A nanobody against ribosomal silencing factor RsfS

The binder covered a surface of RsfS, from a Bacteroidota bacterium, made of several strands, a neighboring helical region and the loops around them. All structures and binding effects described here were computed, not measured.

Target sequence: MVNEAENDSRQLVDAVVAAMEDKKGLDILFIDFSGMPNTVARYFVICHGNSNTHVNTLADGVIDGARIKTGFKPWNKEGYENAEWILLDYADVVVHIFQETARRFYNLEELWADMEVTKVESKQ

Starting nanobody: QVQLQESGGGLVQAGGSLRLSCAASGISISGKPLAWYRQTPGKQRERIAIITLGGYALYVDSVKGRFTISRDDAKNTMYLQMNSLIPEDTAVYYCNLMEVEPGEPTEFWGRGTQVTVSS

Here is the predicted structure of the unmutated complex.
Amino acid sequence: MVNEAENDSRQLVDAVVAAMEDKKGLDILFIDFSGMPNTVARYFVICHGNSNTHVNTLADGVIDGARIKTGFKPWNKEGYENAEWILLDYADVVVHIFQETARRFYNLEELWADMEVTKVESKQ
Amino acid sequence: QVQLQESGGGLVQAGGSLRLSCAASGISISGKPLAWYRQTPGKQRERIAIITLGGYALYVDSVKGRFTISRDDAKNTMYLQMNSLIPEDTAVYYCNLMEVEPGEPTEFWGRGTQVTVSS
Repeated sequence: MVNEAENDSRQLVDAVVAAMEDKKGLDILFIDFSGMPNTVARYFVICHGNSNTHVNTLADGVIDGARIKTGFKPWNKEGYENAEWILLDYADVVVHIFQETARRFYNLEELWADMEVTKVESKQ
Repeated sequence: QVQLQESGGGLVQAGGSLRLSCAASGISISGKPLAWYRQTPGKQRERIAIITLGGYALYVDSVKGRFTISRDDAKNTMYLQMNSLIPEDTAVYYCNLMEVEPGEPTEFWGRGTQVTVSS
């Protein structure tokens, strides 16, 4: 049976990554949980910005870019007040945008270092 | 003047449950991520759960499905519900809050509460 939701989730990841690149997001990566049973999300997409303003710009860019390319809106969003860690919840895809200090402190990537991680190469 | 105070620890039989609380004073937890850590003697302190300002929870594999982190911002309190406890869960449990504003990050830690799981 073909899973149409799985194709939509990957299209969303690609749109999010493109929007992060467009807004100069740093150290963009995504984690694929498809090989794990009973996961809460299918993908995490993670990057950081170098200021609270940059983090806000990244979050707005992701929302706009994802809507234009896929039509999806986040089910929930949080963290805009201080922009230390903005989370955009698209259910199967969860987007995490940090300031660099928060990213290093919370270090979400360490929790799933054994999962399939795709690091998006920076374009100069 | 910022204080985090854990409570709810104690001795429990394997398979049992405990609920830990972390009450904050001198700072609001609203708008801030929170975490639970644990430490056994001779080992590094291990982060076991994170909860975002909006309630999204993340867990290490060893506690996933057994522990539930939650927050009540109105009571300025975070919780850890611990079910199906095993002797390997024996540790001192600490709550943690990171304050990023207004500049360099500052961490606040509780004094810890002992959880002992007997076989």

Residues are numbered sequentially along each chain, not by an antibody scheme. Every change was made in the binder, and each variant was built on and compared with the reference, the best design up to that point.

The first variant combined P33V in CDR1 with E99L in CDR3. Pro33 lay against the target's Trp85 and Tyr106, while Glu99 had no lasting contact. The predicted effect on binding was unfavorable. The variant could not be placed reliably on the target, so its contacts offered no explanation and neither change could be singled out.

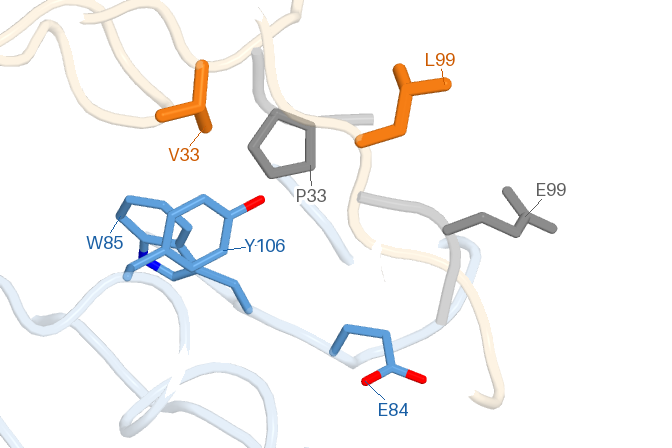
P33V and E99L with the target's Glu84, Trp85 and Tyr106, showing old side chains in gray, new ones in orange and target residues in blue. Only one of the repeated predictions is pictured each time, with dashes for its possible hydrogen bonds; a bond that most other predictions lack is treated as absent in the text.

E101P replaced a CDR3 glutamate that only grazed the target's Asn82. This variant was dropped, as it was predicted to bind far worse. No dependable model of the complex emerged. Proline restricts the backbone and may have distorted the loop.

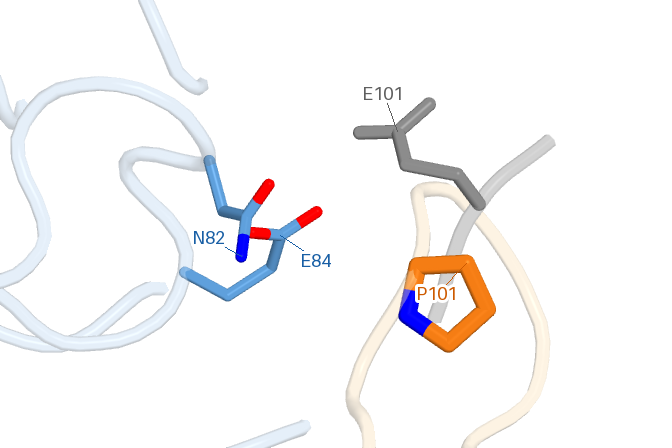
E101P with the target's Asn82 and Glu84.

M98G removed a CDR3 side chain that rested on the target's Phe105 and Tyr106. Predicted binding rose sharply, and the variant became the reference. Gly98 hardly reached those rings, but the binder's Arg47 now met the target's Leu111, and its Val100 met the target's Phe105. Methionine had probably acted as a spacer, keeping neighboring residues from settling against the helical region.

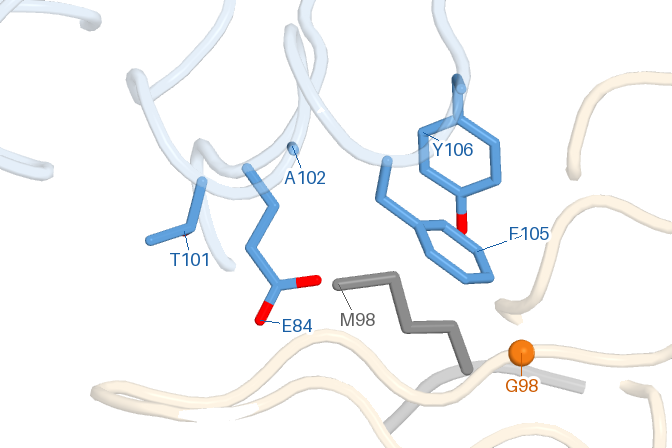
M98G with the target's Glu84, Thr101, Ala102, Phe105 and Tyr106.

G31D and P33V were made together in CDR1, where Gly31 had no regular partner and Pro33 sat on the target's Trp85 and Tyr106. With both introduced, predicted binding was greatly weakened. Asp31 found no partner and Val33 kept proline's contacts, while the binder's Val100 lost touch with the target's Thr101. This pair alone could not show which change was responsible.

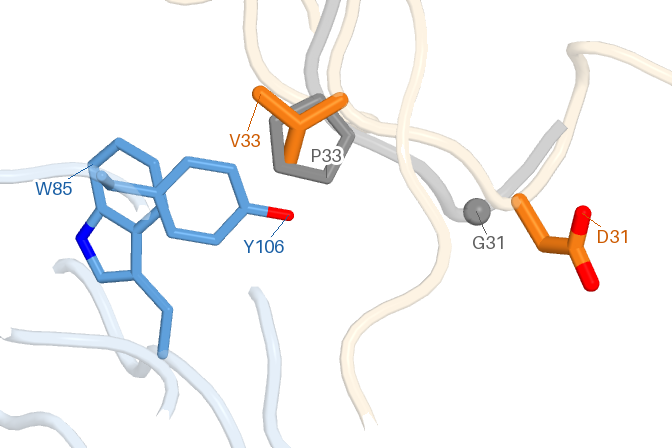
G31D and P33V with the target's Trp85 and Tyr106.

P33V was then tested alone, again replacing the proline beside the target's Trp85 and Tyr106. The effect on modelled binding was strongly unfavorable. Valine reached both rings, but the binder's Val100 again parted from the target's Thr101. Since the local partners were unchanged, proline's value may have lain in its ring shape and its hold on the CDR1 backbone.

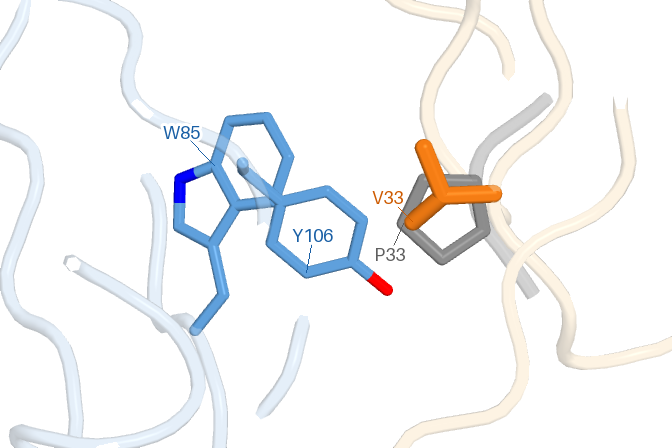
P33V with the target's Trp85 and Tyr106.

L53P changed a CDR2 leucine that leaned on the target's Gly79. The variant was expected to bind worse and was set aside. Pro53 no longer covered Gly79 and only brushed the target's Glu78. Proline may have strained the turn between the binder's Thr52 and Gly54, both hydrogen-bond partners of Glu78.

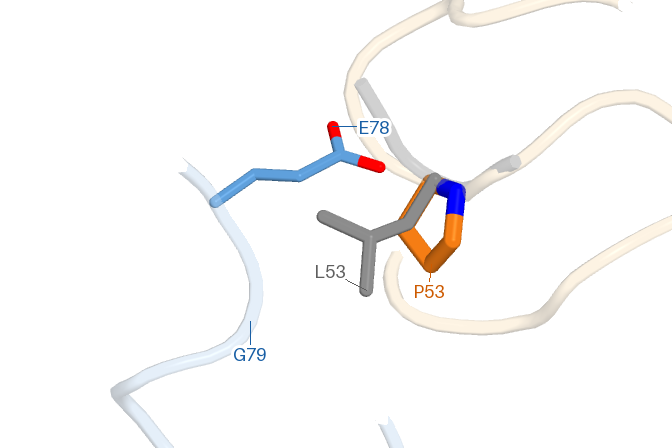
L53P with the target's Glu78 and Gly79.

G31D was also tried alone, at the CDR1 glycine that made no consistent target contact. Predicted binding fell steeply. Asp31 came just within reach of the target's Asn82, which did not explain the loss. The loop may have needed a backbone shape that glycine adopts easily, or the added negative charge may have been unwelcome near an acidic surface.

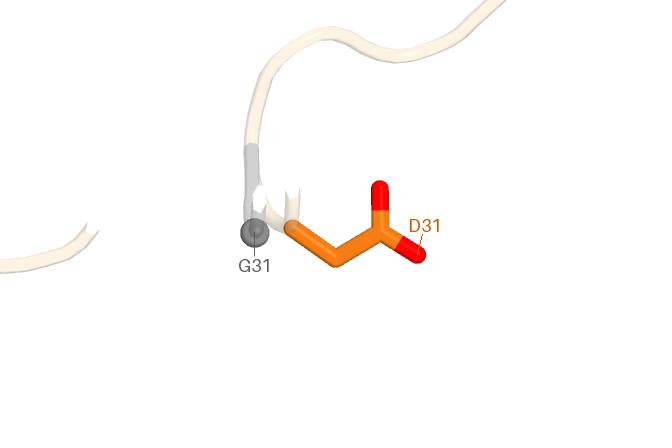
G31D, with no target residue near enough to be drawn.

P33V and E99L were next applied to the Gly98 reference, in which Pro33 still touched the target's Trp85 and Tyr106 and Glu99 had no partner. The pair greatly weakened computed binding. Val33 retained both aromatic neighbors, and Leu99 found nothing to hold. P33V had been very costly by itself, so the role of E99L remained unknown.

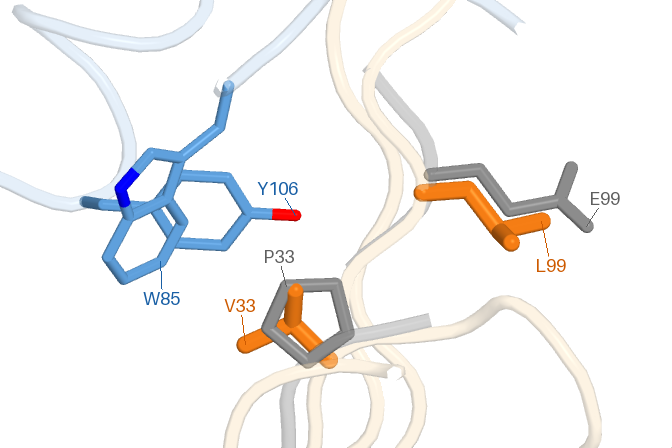
P33V and E99L with the target's Trp85 and Tyr106.

P105L and E107L altered two CDR3 residues that both lay against the target's Phe105. The predicted effect was highly unfavorable. The variant's position on the target was uncertain, leaving no contacts to interpret. Leucine is normally a reasonable neighbor for phenylalanine, so the trouble may have been loop shape, though either change could have caused it.

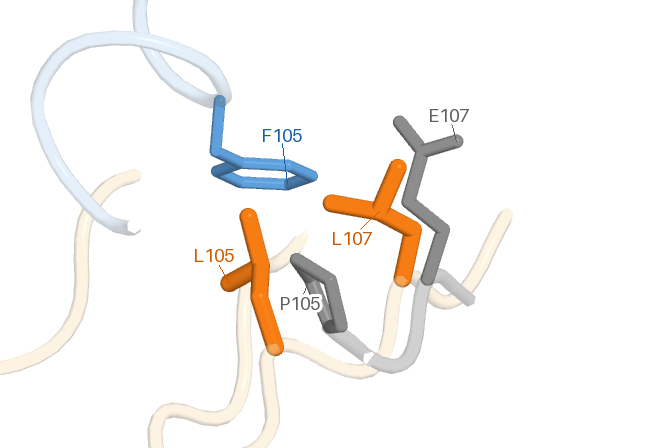
P105L and E107L beside the target's Phe105, with the variant superimposed on the reference's pose.

G98L put a large side chain where glycine just skirted the target's Phe105 and Tyr106. This variant was discarded, with far worse predicted binding. Leu98 pressed on both rings, and hydrogen bonds appeared from the binder's Gly31, Pro33 and Arg47 to the target's Asn82, Tyr106 and Phe105, respectively. However, the binder's Arg47, Tyr56 and Asp61 lost their respective contacts with the target's Leu111, Val94 and Met36. Like methionine, leucine seemed to buy local contact at the expense of the wider fit.

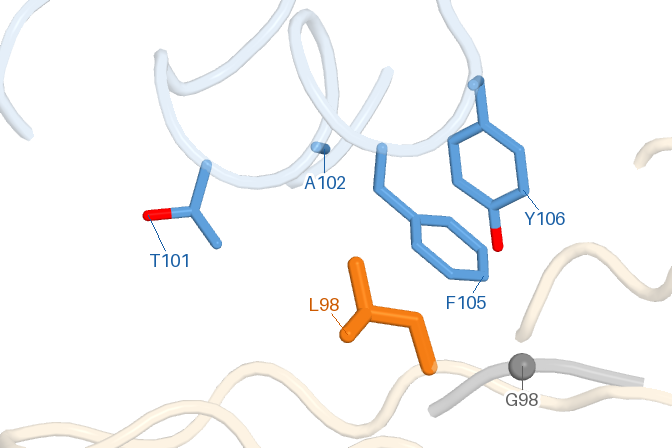
G98L with the target's Thr101, Ala102, Phe105 and Tyr106.

G54E and Y56R both fell in CDR2. The Gly54 backbone hydrogen-bonded to the target's Glu78, and Tyr56 covered the target's Leu87 and Val94. Modelled binding went down sharply, and no trustworthy arrangement of the complex was found. Glu54 could have repelled Glu78, and Arg56 could have been a poor match for the nonpolar patch, but the two were not separated.

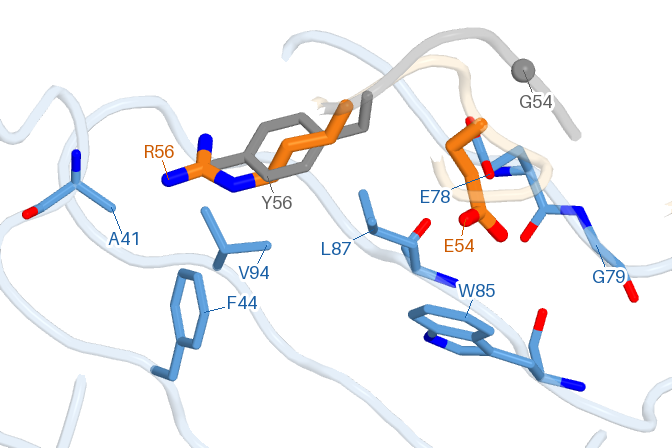
G54E and Y56R, superimposed on the reference's pose, with target residues including Glu78, Trp85, Leu87 and Val94.

Y59Q in CDR2 was paired with V100L in CDR3. The Tyr59 backbone hydrogen-bonded to the target's Trp112, and Val100 nestled among the target's Thr101, Ala102, Phe105 and Tyr106. Predicted binding was left essentially unchanged, and the reference stayed. Gln59 lost the hydrogen bond and only skimmed the target's Met36 and Trp112, while Leu100 traded Thr101 for the target's Glu84. Both changes may have been tolerated, or their effects may have cancelled.

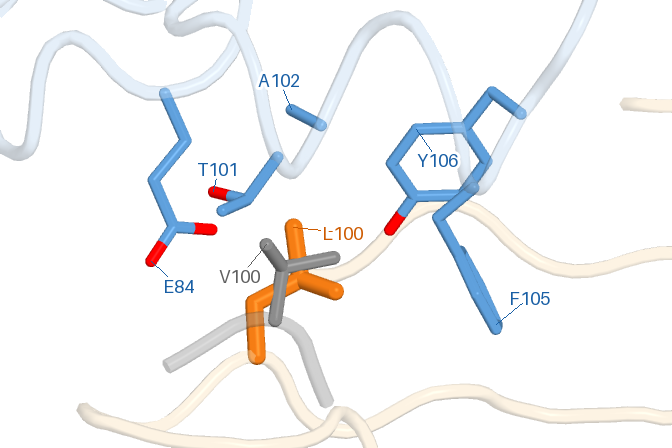
V100L with the target's Glu84, Thr101, Ala102, Phe105 and Tyr106.

L53I in CDR2 came with P102D in CDR3. Leu53 rested on the target's Gly79, and Pro102 had no stable contact. The predicted effect was favorable, and both changes were carried into the new reference. Ile53 lightly touched the target's Glu78 and Gly79. The Asp102 backbone hydrogen-bonded to the target's Glu84, although this brought two negative charges close together. The binder's Gly98 also gained a backbone hydrogen bond to the target's Tyr106, and its Val100 reached Glu84. CDR3 may have seated better without the proline, but neither change was tested alone.

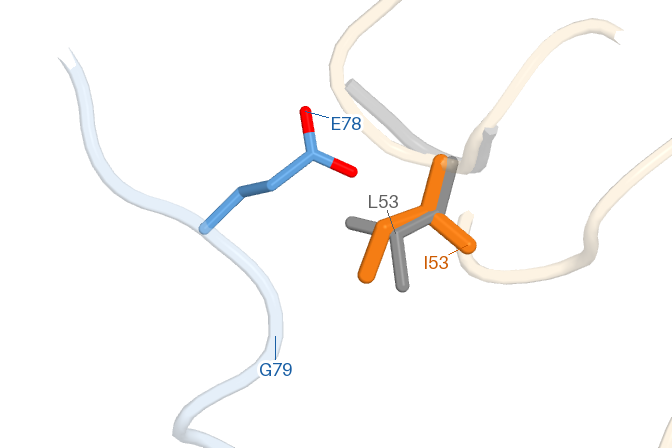
L53I with the target's Glu78 and Gly79.

Y56S shortened the CDR2 tyrosine that now spanned the target's Leu87, Asp89 and Val94. The variant was predicted to bind far worse and was not kept. Ser56 formed a hydrogen bond to the target's Glu78 but gave up the ring's contacts. An exposed polar bond was probably poor compensation for uncovering a largely nonpolar patch.

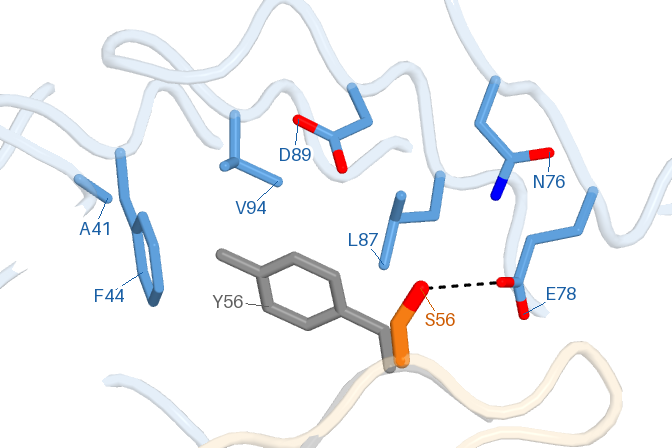
Y56S with target residues including Glu78, Leu87, Asp89 and Val94.

T52I replaced a CDR2 threonine that hydrogen-bonded to the target's Glu78 and touched its Trp85. Computed binding moved downward. Ile52 contacted the target's Trp85 and Leu108, and the binder's Ile53 and Tyr56 picked up nonpolar contacts. Yet the bonds to Glu78 from both position 52 and the binder's Gly54 were gone, and its Arg47 and Leu58 left the target's Leu111 and Trp85. The threonine hydroxyl appeared to anchor the loop in a way that extra hydrophobic bulk could not.

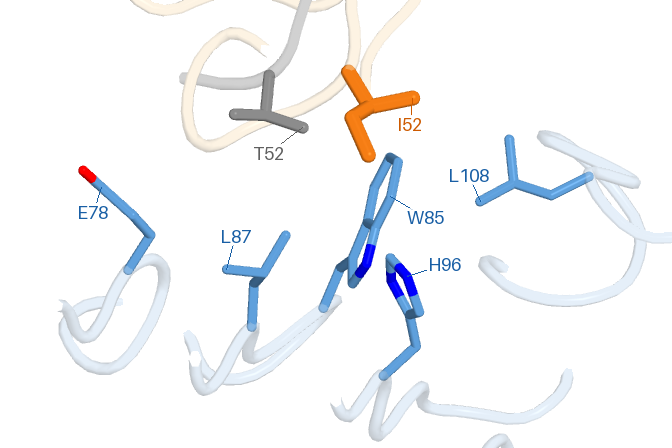
T52I with the target's Glu78, Trp85, Leu87, His96 and Leu108.

G98L was revisited in the reference carrying Ile53 and Asp102, where the Gly98 backbone hydrogen-bonded to the target's Tyr106. With leucine introduced, predicted binding was much weaker. Leu98 lay on the target's Phe105 and Tyr106 without that bond. The binder's Arg47 shifted from the target's Leu111 toward the same two residues, and its Ile50 reached the target's Trp85, but its Tyr59 and Lys64 lost their hold on the target's Trp112 and Thr39. Bulk here again seemed to push the binder out of its preferred seat.

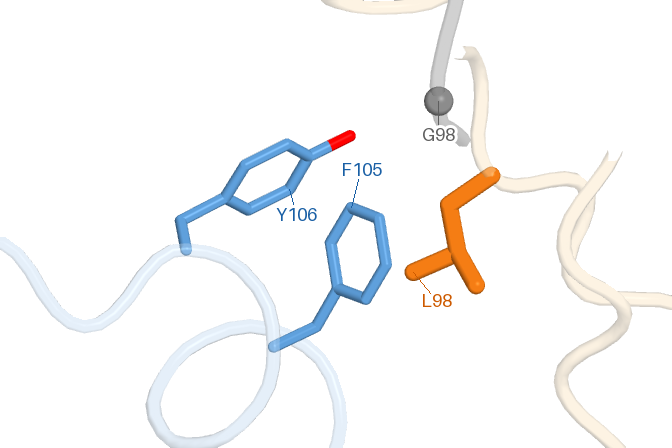
G98L with the target's Phe105 and Tyr106.

The best design overall carried L53I, M98G and P102D. It was predicted to bind far better than the starting nanobody, with a confidently modelled interface.

Final sequence: QVQLQESGGGLVQAGGSLRLSCAASGISISGKPLAWYRQTPGKQRERIAIITIGGYALYVDSVKGRFTISRDDAKNTMYLQMNSLIPEDTAVYYCNLGEVEDGEPTEFWGRGTQVTVSS

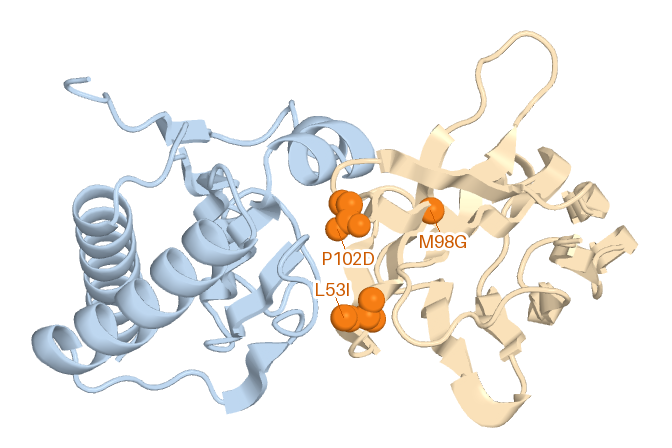
The whole final complex, with the target in pale blue, the binder in pale orange and side chains that differ from the start as orange spheres.

The predictions favored a binder that lay close against the target's Phe105 and Tyr106, with glycine at binder position 98 leaving room and a medium nonpolar residue at 100. In CDR1 they favored Gly31 and Pro33, the latter against the target's Trp85 and Tyr106. In CDR2 they favored the hydroxyl of Thr52 and the backbone of Gly54 facing the target's Glu78, and the aromatic ring of Tyr56 over its Leu87 and Val94. Ile53 and Asp102 were favored only as a pair. The binder's Leu58, against the target's Phe44, Trp85, Leu108 and Trp112, and its Arg47, which bonded to the target's backbone and formed a salt bridge with Glu110, also carried the modelled interface but were never varied.

The predictions argued against bulky side chains at binder position 98, aspartate at 31, valine at 33, proline at 53 or 101, loss of the hydroxyl at 52 or the ring at 56, and replacing Pro105 and Glu107 together with leucines. New contacts counted for little when they displaced those that seated the rest of the binder.